# Side-chain changes in a helical minibinder against a phage tail protein

The target is a phage tail protein of bacterial origin, possibly a single domain of a larger chain. Its binding site is formed mostly by strands and loops, with aromatic and other nonpolar side chains bordered by charged ones.

Target sequence: MTTKIIAVSGGFYFFGTEVKAPDGYVSLKSAAMFGGFGGGKGLPGVSRGDKSATVTLDRFDADEELFFPLTAVFAVMPSIDLYAFKGTTIR

Starting binder sequence: SRRKRRALRRLRRIVRKIMRGVRRIERGYMRKYNRAFREIRRDGGDSKKIKELHEQFLKFQDEAGKIRRPLRKILRIIDELEEELEQ

Predicted complex (target, then binder):
């Protein structure tokens, strides 16, 4: 599973498909930025697709590849495909 | 009390509106950052330009965090106060 949620400096979260990155970076394709999430179990609940979990995503263009310097990344978490998740609202 | 609950709902709306603005700015910055990064790589990957762009990214994220963290704390406080009013 290459779909990931990443936690970035400043309290920002992103979802996308992890792809090969230059040394010192994490790269995501088909990416979105979190608008918010809920459902009682926090981010792990979203990543698992818990029945009560909700998340709002702001998509980048499908062909955009995002690059995050590893020094800004606090966590990389496996995730279900949030674009297919019933608790997801796309903006 | 009804007056207190109404005031909390109003404050929550204001804070959420500000948070939406911050997210819009961050998204715009991410597009610009990633465009600049791709351009530098396409032009030969000048390591000095990449380092400068990386430093700008870290600085922007740090400043954005200084704005977002207090706003998130305010939202948590509002949630706690609403819970107290329900009891």
């Amino acid at each position: 599973m290459t779909t990931k949620i990443i936690a970035v400096s400043g309290g920002f979260y992103f979802f996308g498909t992890e792809v090969k990155a230059p040394d010192g970076y994490v790269s995501l394709k088909s990416a979105a930025m979190f608008g918010g999430f809920g459902g009682g179990k926090g981010l792990p609940g979203v990543s698992r697709g818990d029945k009560s979990a909700t998340v709002t995503l702001d998509r980048f263009d499908a062909d955009e590849e995002l690059f995050f310097p590893l020094t800004a990344v606090f966590a990389v978490m496996p995730s279900i495909d949030l674009y297919a998740f019933k608790g997801t609202t796309i903006r | 009390s009804r007056r207190k609950r109404r005031a909390l709902r109003r404050l929550r709306r204001i804070v959420r509106k500000i948070m939406r603005g911050v997210r819009r700015i961050e998204r715009g910055y991410m597009r610009k950052y990633n465009r600049a990064f791709r351009e530098i790589r396409r032009d030969g990957g000048d390591s000095k330009k990449i380092k400068e762009l990386h430093e700008q990214f870290l600085k922007f994220q740090d400043e954005a965090g200084k704005i977002r963290r207090p706003l998130r704390k305010i939202l948590r406080i509002i949630d706690e106060l609403e819970e107290e009013l329900e009891q």

The 87-residue binder meets the site with two helices. Helix 1 runs across target Phe12, Met33, Phe60 and Phe67, while helix 2 lies against target Val8, Ser9, Pro69 and Ala72. All structures and binding outcomes here are computed by a predictive model rather than measured. Each trial alters the best design so far, called the reference, and is compared with it.

## Trial 1: K4I

The predicted verdict on K4I is improved binding. Binder position 4, early in helix 1, makes no steady contact with the target as either lysine or isoleucine. Elsewhere, binder Tyr33 gains contact with target Pro69, and binder His54 with target Thr71. The effect appears indirect, and the contacts do not reveal its cause. K4I enters the reference.

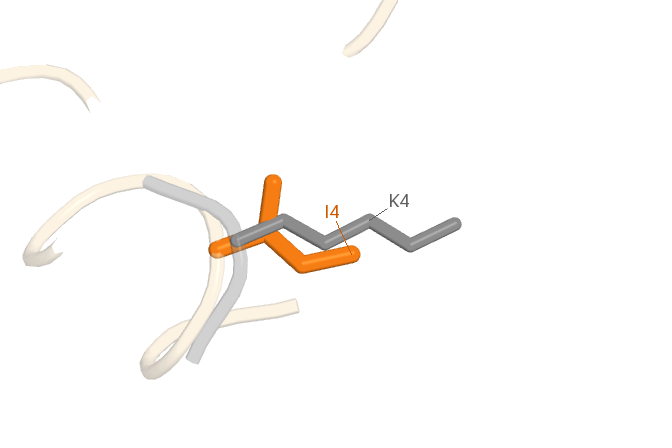
K4I, with the old binder laid onto the new pose and no target residue near enough to draw; close-ups show old side chains in gray, new ones in orange and target residues in blue. Dashes in these pictures mark polar contacts in a single prediction; only those that persist from model to model count as bonds in the text.

## Trial 2: D62F

The bottom line on D62F is much poorer predicted binding. In the reference, binder Asp62 on helix 2 only grazes target Ser9. With phenylalanine there, the model cannot place the binder with confidence. So marginal a contact does not explain so large a loss, and the change is discarded.

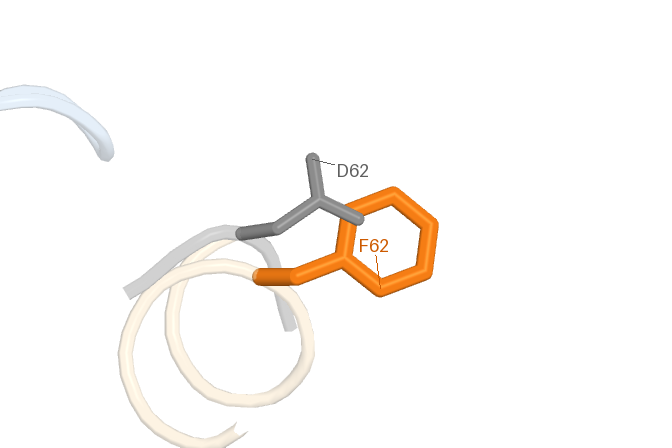
D62F, with no target residue close enough to be drawn.

## Trial 3: R23K/F37W

The predicted affinity of R23K/F37W comes out far behind the reference, with no reliable bound arrangement. Both positions lie on helix 1. Binder Arg23 ordinarily rests on target Met33 and Gly35, hydrogen-bonds to the Gly35 backbone and pairs with target Asp58. Binder Phe37 sits against target Pro22, Tyr25 and Phe67. Lysine offers fewer hydrogen-bonding options and tryptophan needs more room, so either could be responsible. Neither is kept.

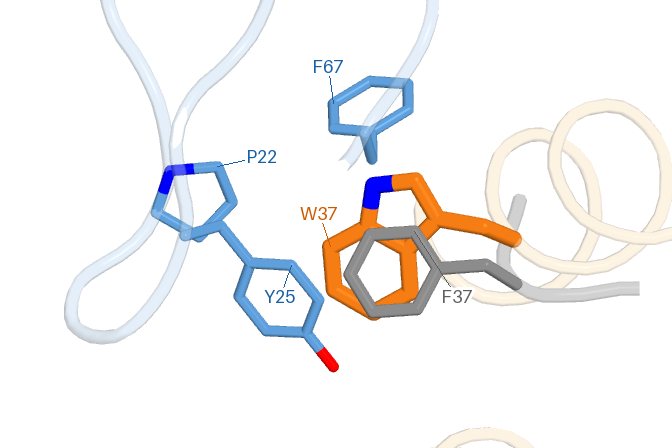
F37W beside target Pro22, Tyr25 and Phe67.

## Trial 4: E26V

If E26V is made, binding is predicted to be much better. Valine at this helix 1 position touches target Phe12 and Met33, just as glutamate does. The gain probably comes from replacing a carboxylate, which is costly to shield from water, with a compact nonpolar group suited to these partners. Binder Val22 and Arg23 also come to touch target Phe12, and binder Arg27 reaches target Met33. E26V is carried forward.

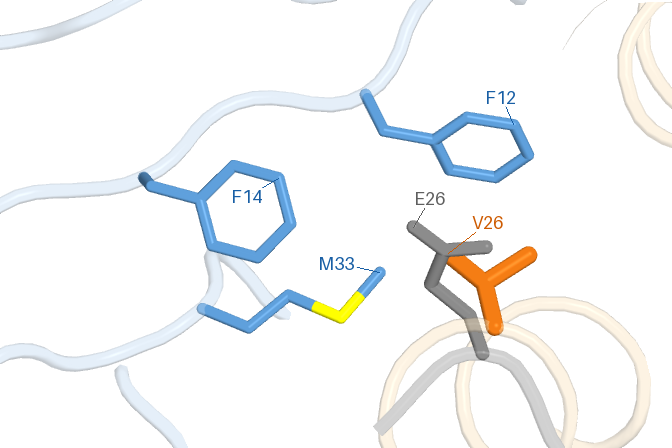
E26V with target Phe12, Phe14 and Met33.

## Trial 5: N34M

The outcome of N34M is a large predicted loss of binding. Binder Asn34, on helix 1, touches target Leu66 and hydrogen-bonds to the backbone of target Phe67. Methionine contacts both residues but cannot supply that bond. Binder Arg23 and Arg27 also lose their respective contacts with target Phe12 and Met33. The backbone here seems to need a polar partner, despite the nonpolar side chains around it. Asn34 stays.

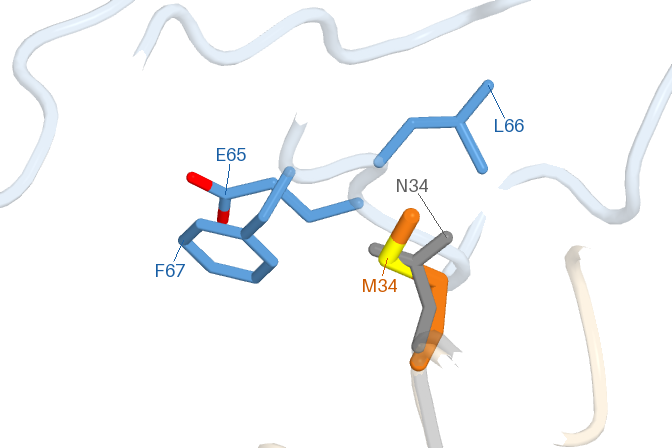
N34M alongside target Glu65, Leu66 and Phe67.

## Trial 6: V26Y/R38N/Q61T

The V26Y/R38N/Q61T variant is predicted to be an impaired binder. Binder Tyr26 keeps valine's partners and extends to target Phe14, while binder Thr61 preserves glutamine's hydrogen bond to the target Ser9 backbone. The shorter Asn38 gives up arginine's bond to the target Glu65 backbone and only brushes target Phe67. Binder Arg23 also leaves target Phe12. The loss cannot be assigned to any one change, and the reference stands.

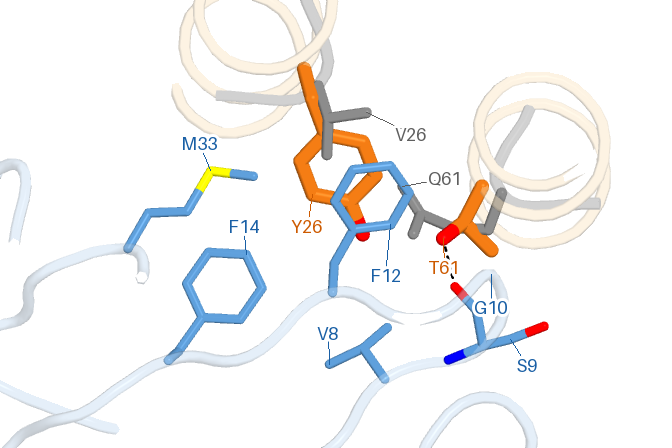
V26Y and Q61T near target Ser9, Phe12, Phe14 and Met33.

## Trial 7: V22L/R27M/R68N

For V22L/R27M/R68N, the computed verdict is improved binding. Binder Leu22 maintains valine's contact with target Phe12. Binder Met27 forgoes arginine's hydrogen bond to the target Arg59 backbone, but still lies on target Met33 and Phe60 and adds Asp58. On helix 2, Asn68 bonds to the backbones of target Gly10 and Gly11, where arginine bonds only to Gly11. Binder Arg72 also gains a bond to Gly11, while binder Arg31 loses its salt bridge with target Asp61.

A nonpolar chain on a nonpolar patch and an amide beside exposed backbone are both plausible benefits, though neither is isolated. All three changes join the reference.

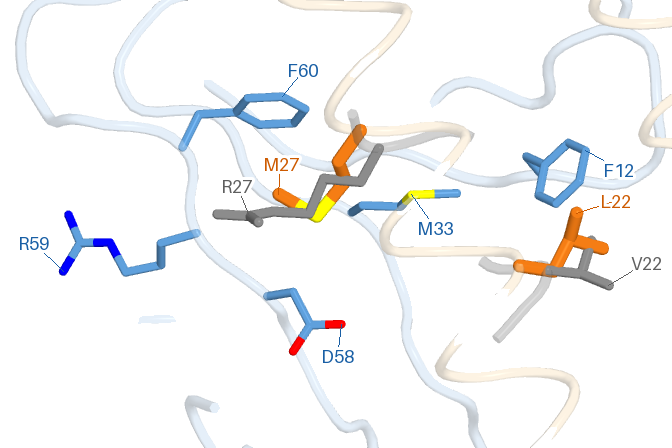
R27M and V22L with target Phe12, Met33, Asp58, Arg59 and Phe60.

## Trial 8: V26L

With V26L, the bottom line is poorer predicted binding. Leucine retains target Phe12 and Met33, but binder Met30, Tyr33 and Phe57 lose contact with target Phe14, Pro69 and Val8, respectively. Since both side chains are nonpolar, shape is the likely difference: leucine may shift how the helices sit. Val26 is retained.

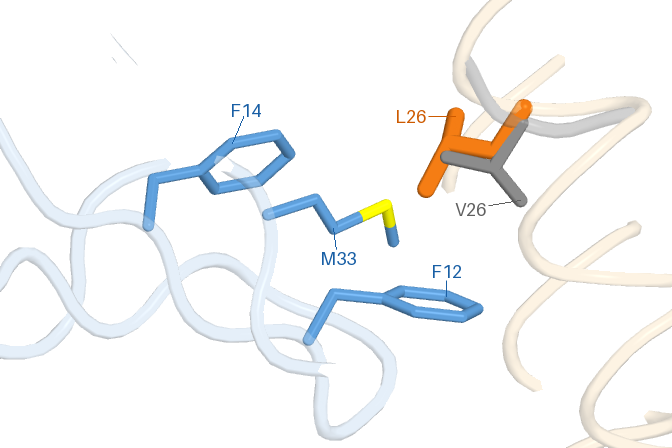
V26L against target Phe12, Phe14 and Met33.

## Trial 9: R23F/F37W/F57E

Set against the reference, R23F/F37W/F57E falls far behind in predicted affinity. Binder Phe23 adds contact with target Phe12 but cannot hydrogen-bond to the Gly35 backbone. Binder Trp37 keeps phenylalanine's partners, although neighboring Arg38 lets go of target Glu65 and Phe67. On helix 2, Glu57 keeps only target Pro69, losing Val8 and Ala72.

A charge on that nonpolar patch is a plausible cause. However, F37W also appears in the large loss of trial 3, so the blame remains uncertain. The variant is dropped.

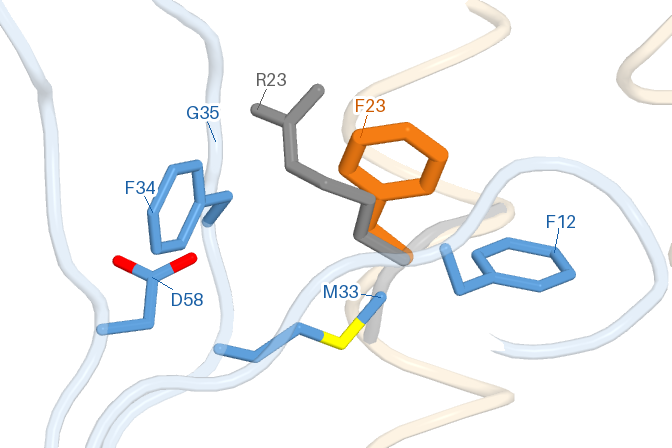
R23F near target Phe12, Met33, Gly35 and Asp58.

## Trial 10: M27D/Y33M

With M27D/Y33M in place, binding is expected to be far poorer, and no dependable complex emerges. In the reference, binder Met27 covers target Met33, Asp58 and Phe60, and binder Tyr33 rests on target Pro69. Aspartate would bring a negative charge close to both nonpolar surface and Asp58, while methionine removes a ring that suits proline. Either may matter, and neither change is adopted.

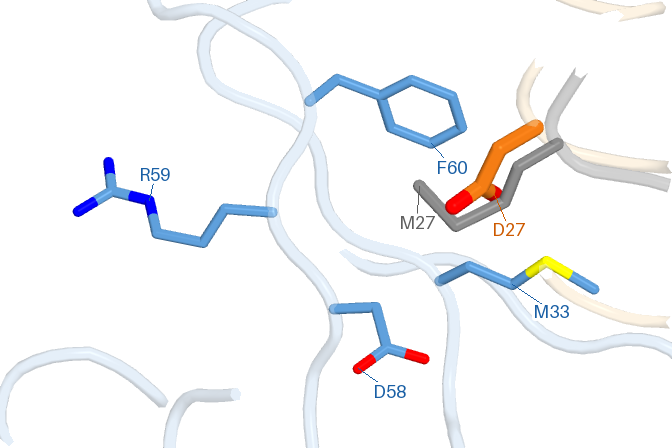
M27D with target Met33, Asp58, Arg59 and Phe60.

## Trial 11: R23H/V26Y

The predicted outcome of R23H/V26Y is no real change in binding. Binder His23 trades arginine's bond to the target Gly35 backbone for hydrogen bonds to target Asp58 and Arg91. Binder Tyr26 again reaches target Phe14, while binder Met30 loses that contact and Arg38 loses its bond to target Glu65. Gains and losses may cancel. Position 26 can evidently hold a large ring in this combination, but the reference is unchanged.

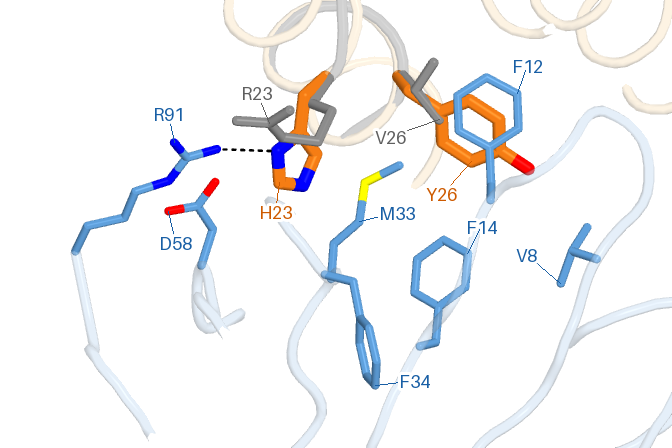
R23H and V26Y among target Phe12, Phe14, Met33, Asp58 and Arg91.

## Trial 12: H54E/R72N

The H54E/R72N variant is predicted to be an improved binder. On helix 2, Glu54 keeps histidine's contact with target Pro69 and now touches and hydrogen-bonds to target Tyr25, whose hydroxyl is a natural partner for a carboxylate. Binder Leu58 also gains target Thr71. Binder Asn72 loses arginine's bond to the target Gly11 backbone and makes no steady contact. The new bond may help, but the changes are not tested separately. Both enter the reference.

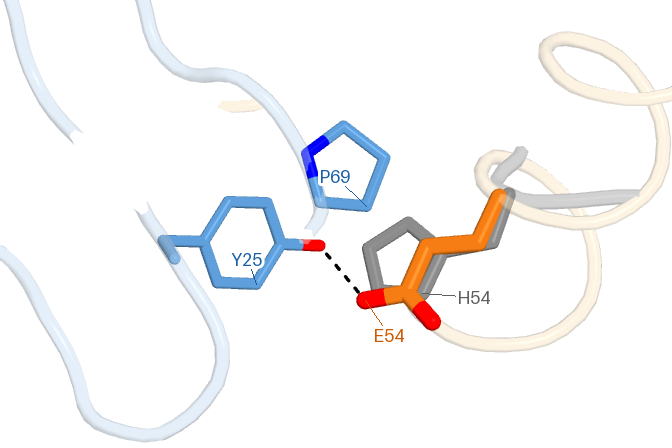
H54E beside target Tyr25 and Pro69.

## Trial 13: M27A/R31E/N68M

The verdict on M27A/R31E/N68M is steady predicted binding. Binder Ala27 keeps only target Phe60. Binder Glu31 also stays on Phe60 but loses arginine's salt bridge to target Glu64, which binder Arg38 takes over. Binder Met68 remains on target Phe12 without asparagine's backbone bonds. New contacts, from binder Arg23 to target Phe12 and binder Tyr33 to target Tyr25, may compensate. The lost interactions appear dispensable in this setting, and the reference stands.

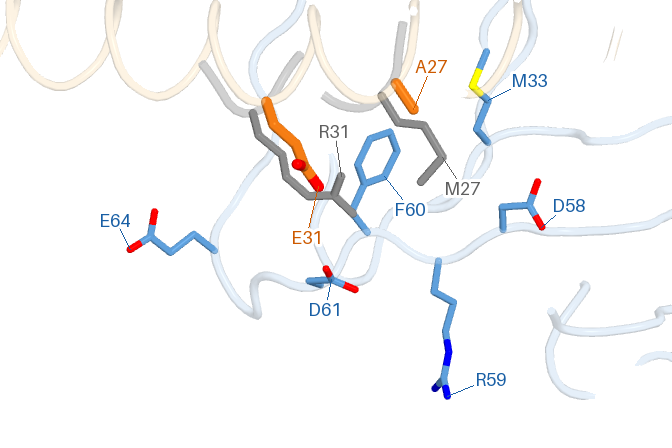
M27A and R31E near target Met33, Asp58, Phe60, Asp61 and Glu64.

## Trial 14: F37L/E54F/R69L

For F37L/E54F/R69L, the bottom line is weaker predicted binding. Binder Leu37 holds target Tyr25 and Phe67 but no longer reaches Pro22. Binder Phe54 keeps target Pro69 and loses Tyr25, including the hydrogen bond. Binder Leu69 settles against target Gly10, which arginine only grazes. Binder Arg38 and Leu58 also lose contacts. Thinner coverage around target Pro22 and Tyr25 may explain the decline, though no change is isolated. None is kept.

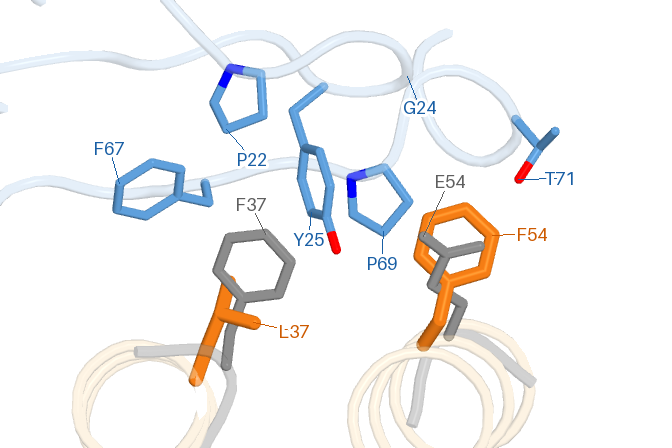
E54F and F37L with target Pro22, Tyr25, Phe67, Pro69 and Thr71.

## Trial 15: R38K

The modelled affinity of R38K comes out even with the reference. Lysine preserves the contact with target Phe67 but not the hydrogen bond to the target Glu65 backbone. That bond therefore seems to contribute little, at least while a long, positive side chain remains. Arg38 stays.

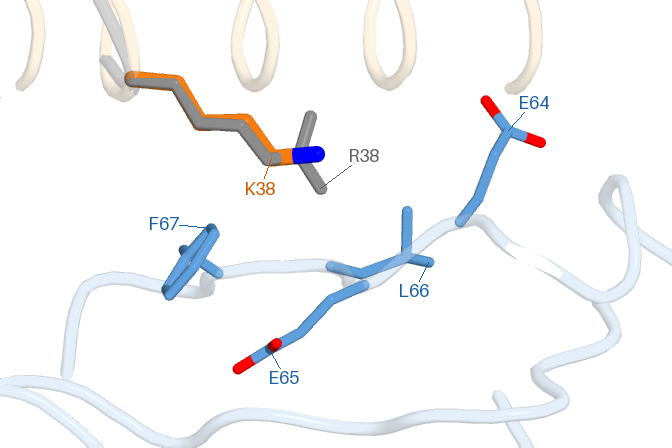
R38K alongside target Glu64, Glu65, Leu66 and Phe67.

## Trial 16: R20Y/E54K

If R20Y/E54K is introduced, predicted binding is comparable. Binder Tyr20 lies against target Arg91, removing a close approach between like charges. Binder Lys54 keeps target Pro69 but loses Tyr25, and binder Leu58 leaves target Thr71. Relief at one position may offset loss at the other, or both may matter little. The reference is retained.

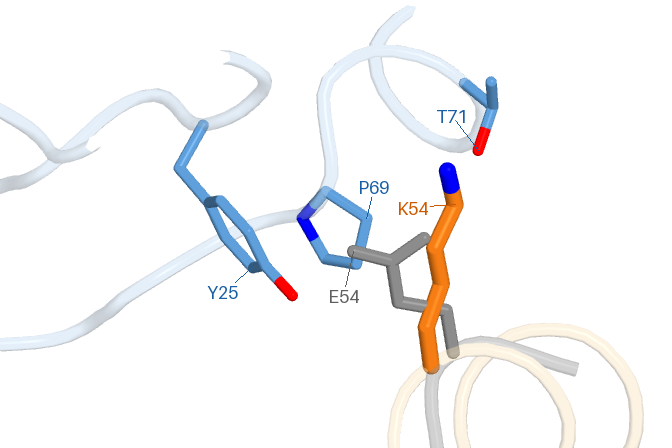
E54K near target Tyr25, Pro69 and Thr71.

## The resulting design

The best design is the reference from trial 12, which carries K4I/V22L/E26V/R27M/H54E/R68N/R72N. It is predicted to bind far better than the start, and its interface is modelled with confidence.

Final binder sequence: SRRIRRALRRLRRIVRKIMRGLRRIVMGYMRKYNRAFREIRRDGGDSKKIKELEEQFLKFQDEAGKINRPLNKILRIIDELEEELEQ

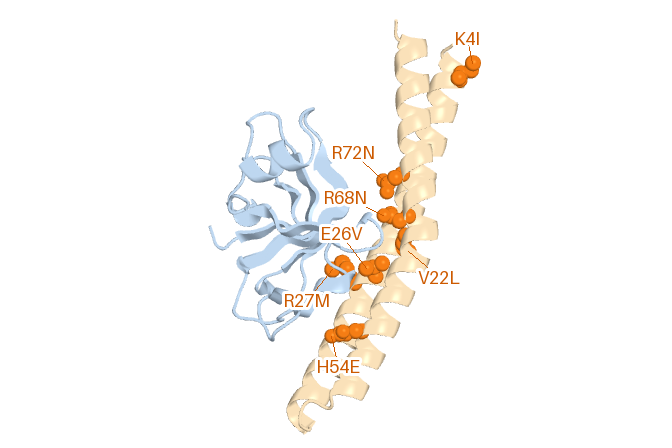
The whole final complex, with the target in pale blue, the binder in pale orange and side chains that differ from the start as orange spheres.

## What this target wants from a binder

The predictions favor nonpolar side chains over target Phe12, Phe14, Met33 and Phe60, supplied by binder Leu22, Val26, Met27 and Met30. The evidence is clearest at position 26, where valine far outperforms glutamate and also beats leucine. Binder Phe37 covers target Pro22, Tyr25 and Phe67, and binder Phe57 covers target Val8, Pro69 and Ala72. Every variant replacing either ring fares worse, though always alongside other changes.

Among polar contacts, the predictions most clearly favor binder Asn34 bonding to the target Phe67 backbone. Position 23 appears to suit a hydrogen-bonding side chain such as arginine or histidine. The bonds made by binder Arg38, Glu54 and Asn68, and the Arg31 salt bridge, can be lost in some settings without a net predicted penalty.

The changes to avoid are methionine at binder position 34, phenylalanine at 62, and glutamate or leucine at 26. On less direct evidence, the predictions also disfavor tryptophan at 37 and acidic side chains at 27 or 57.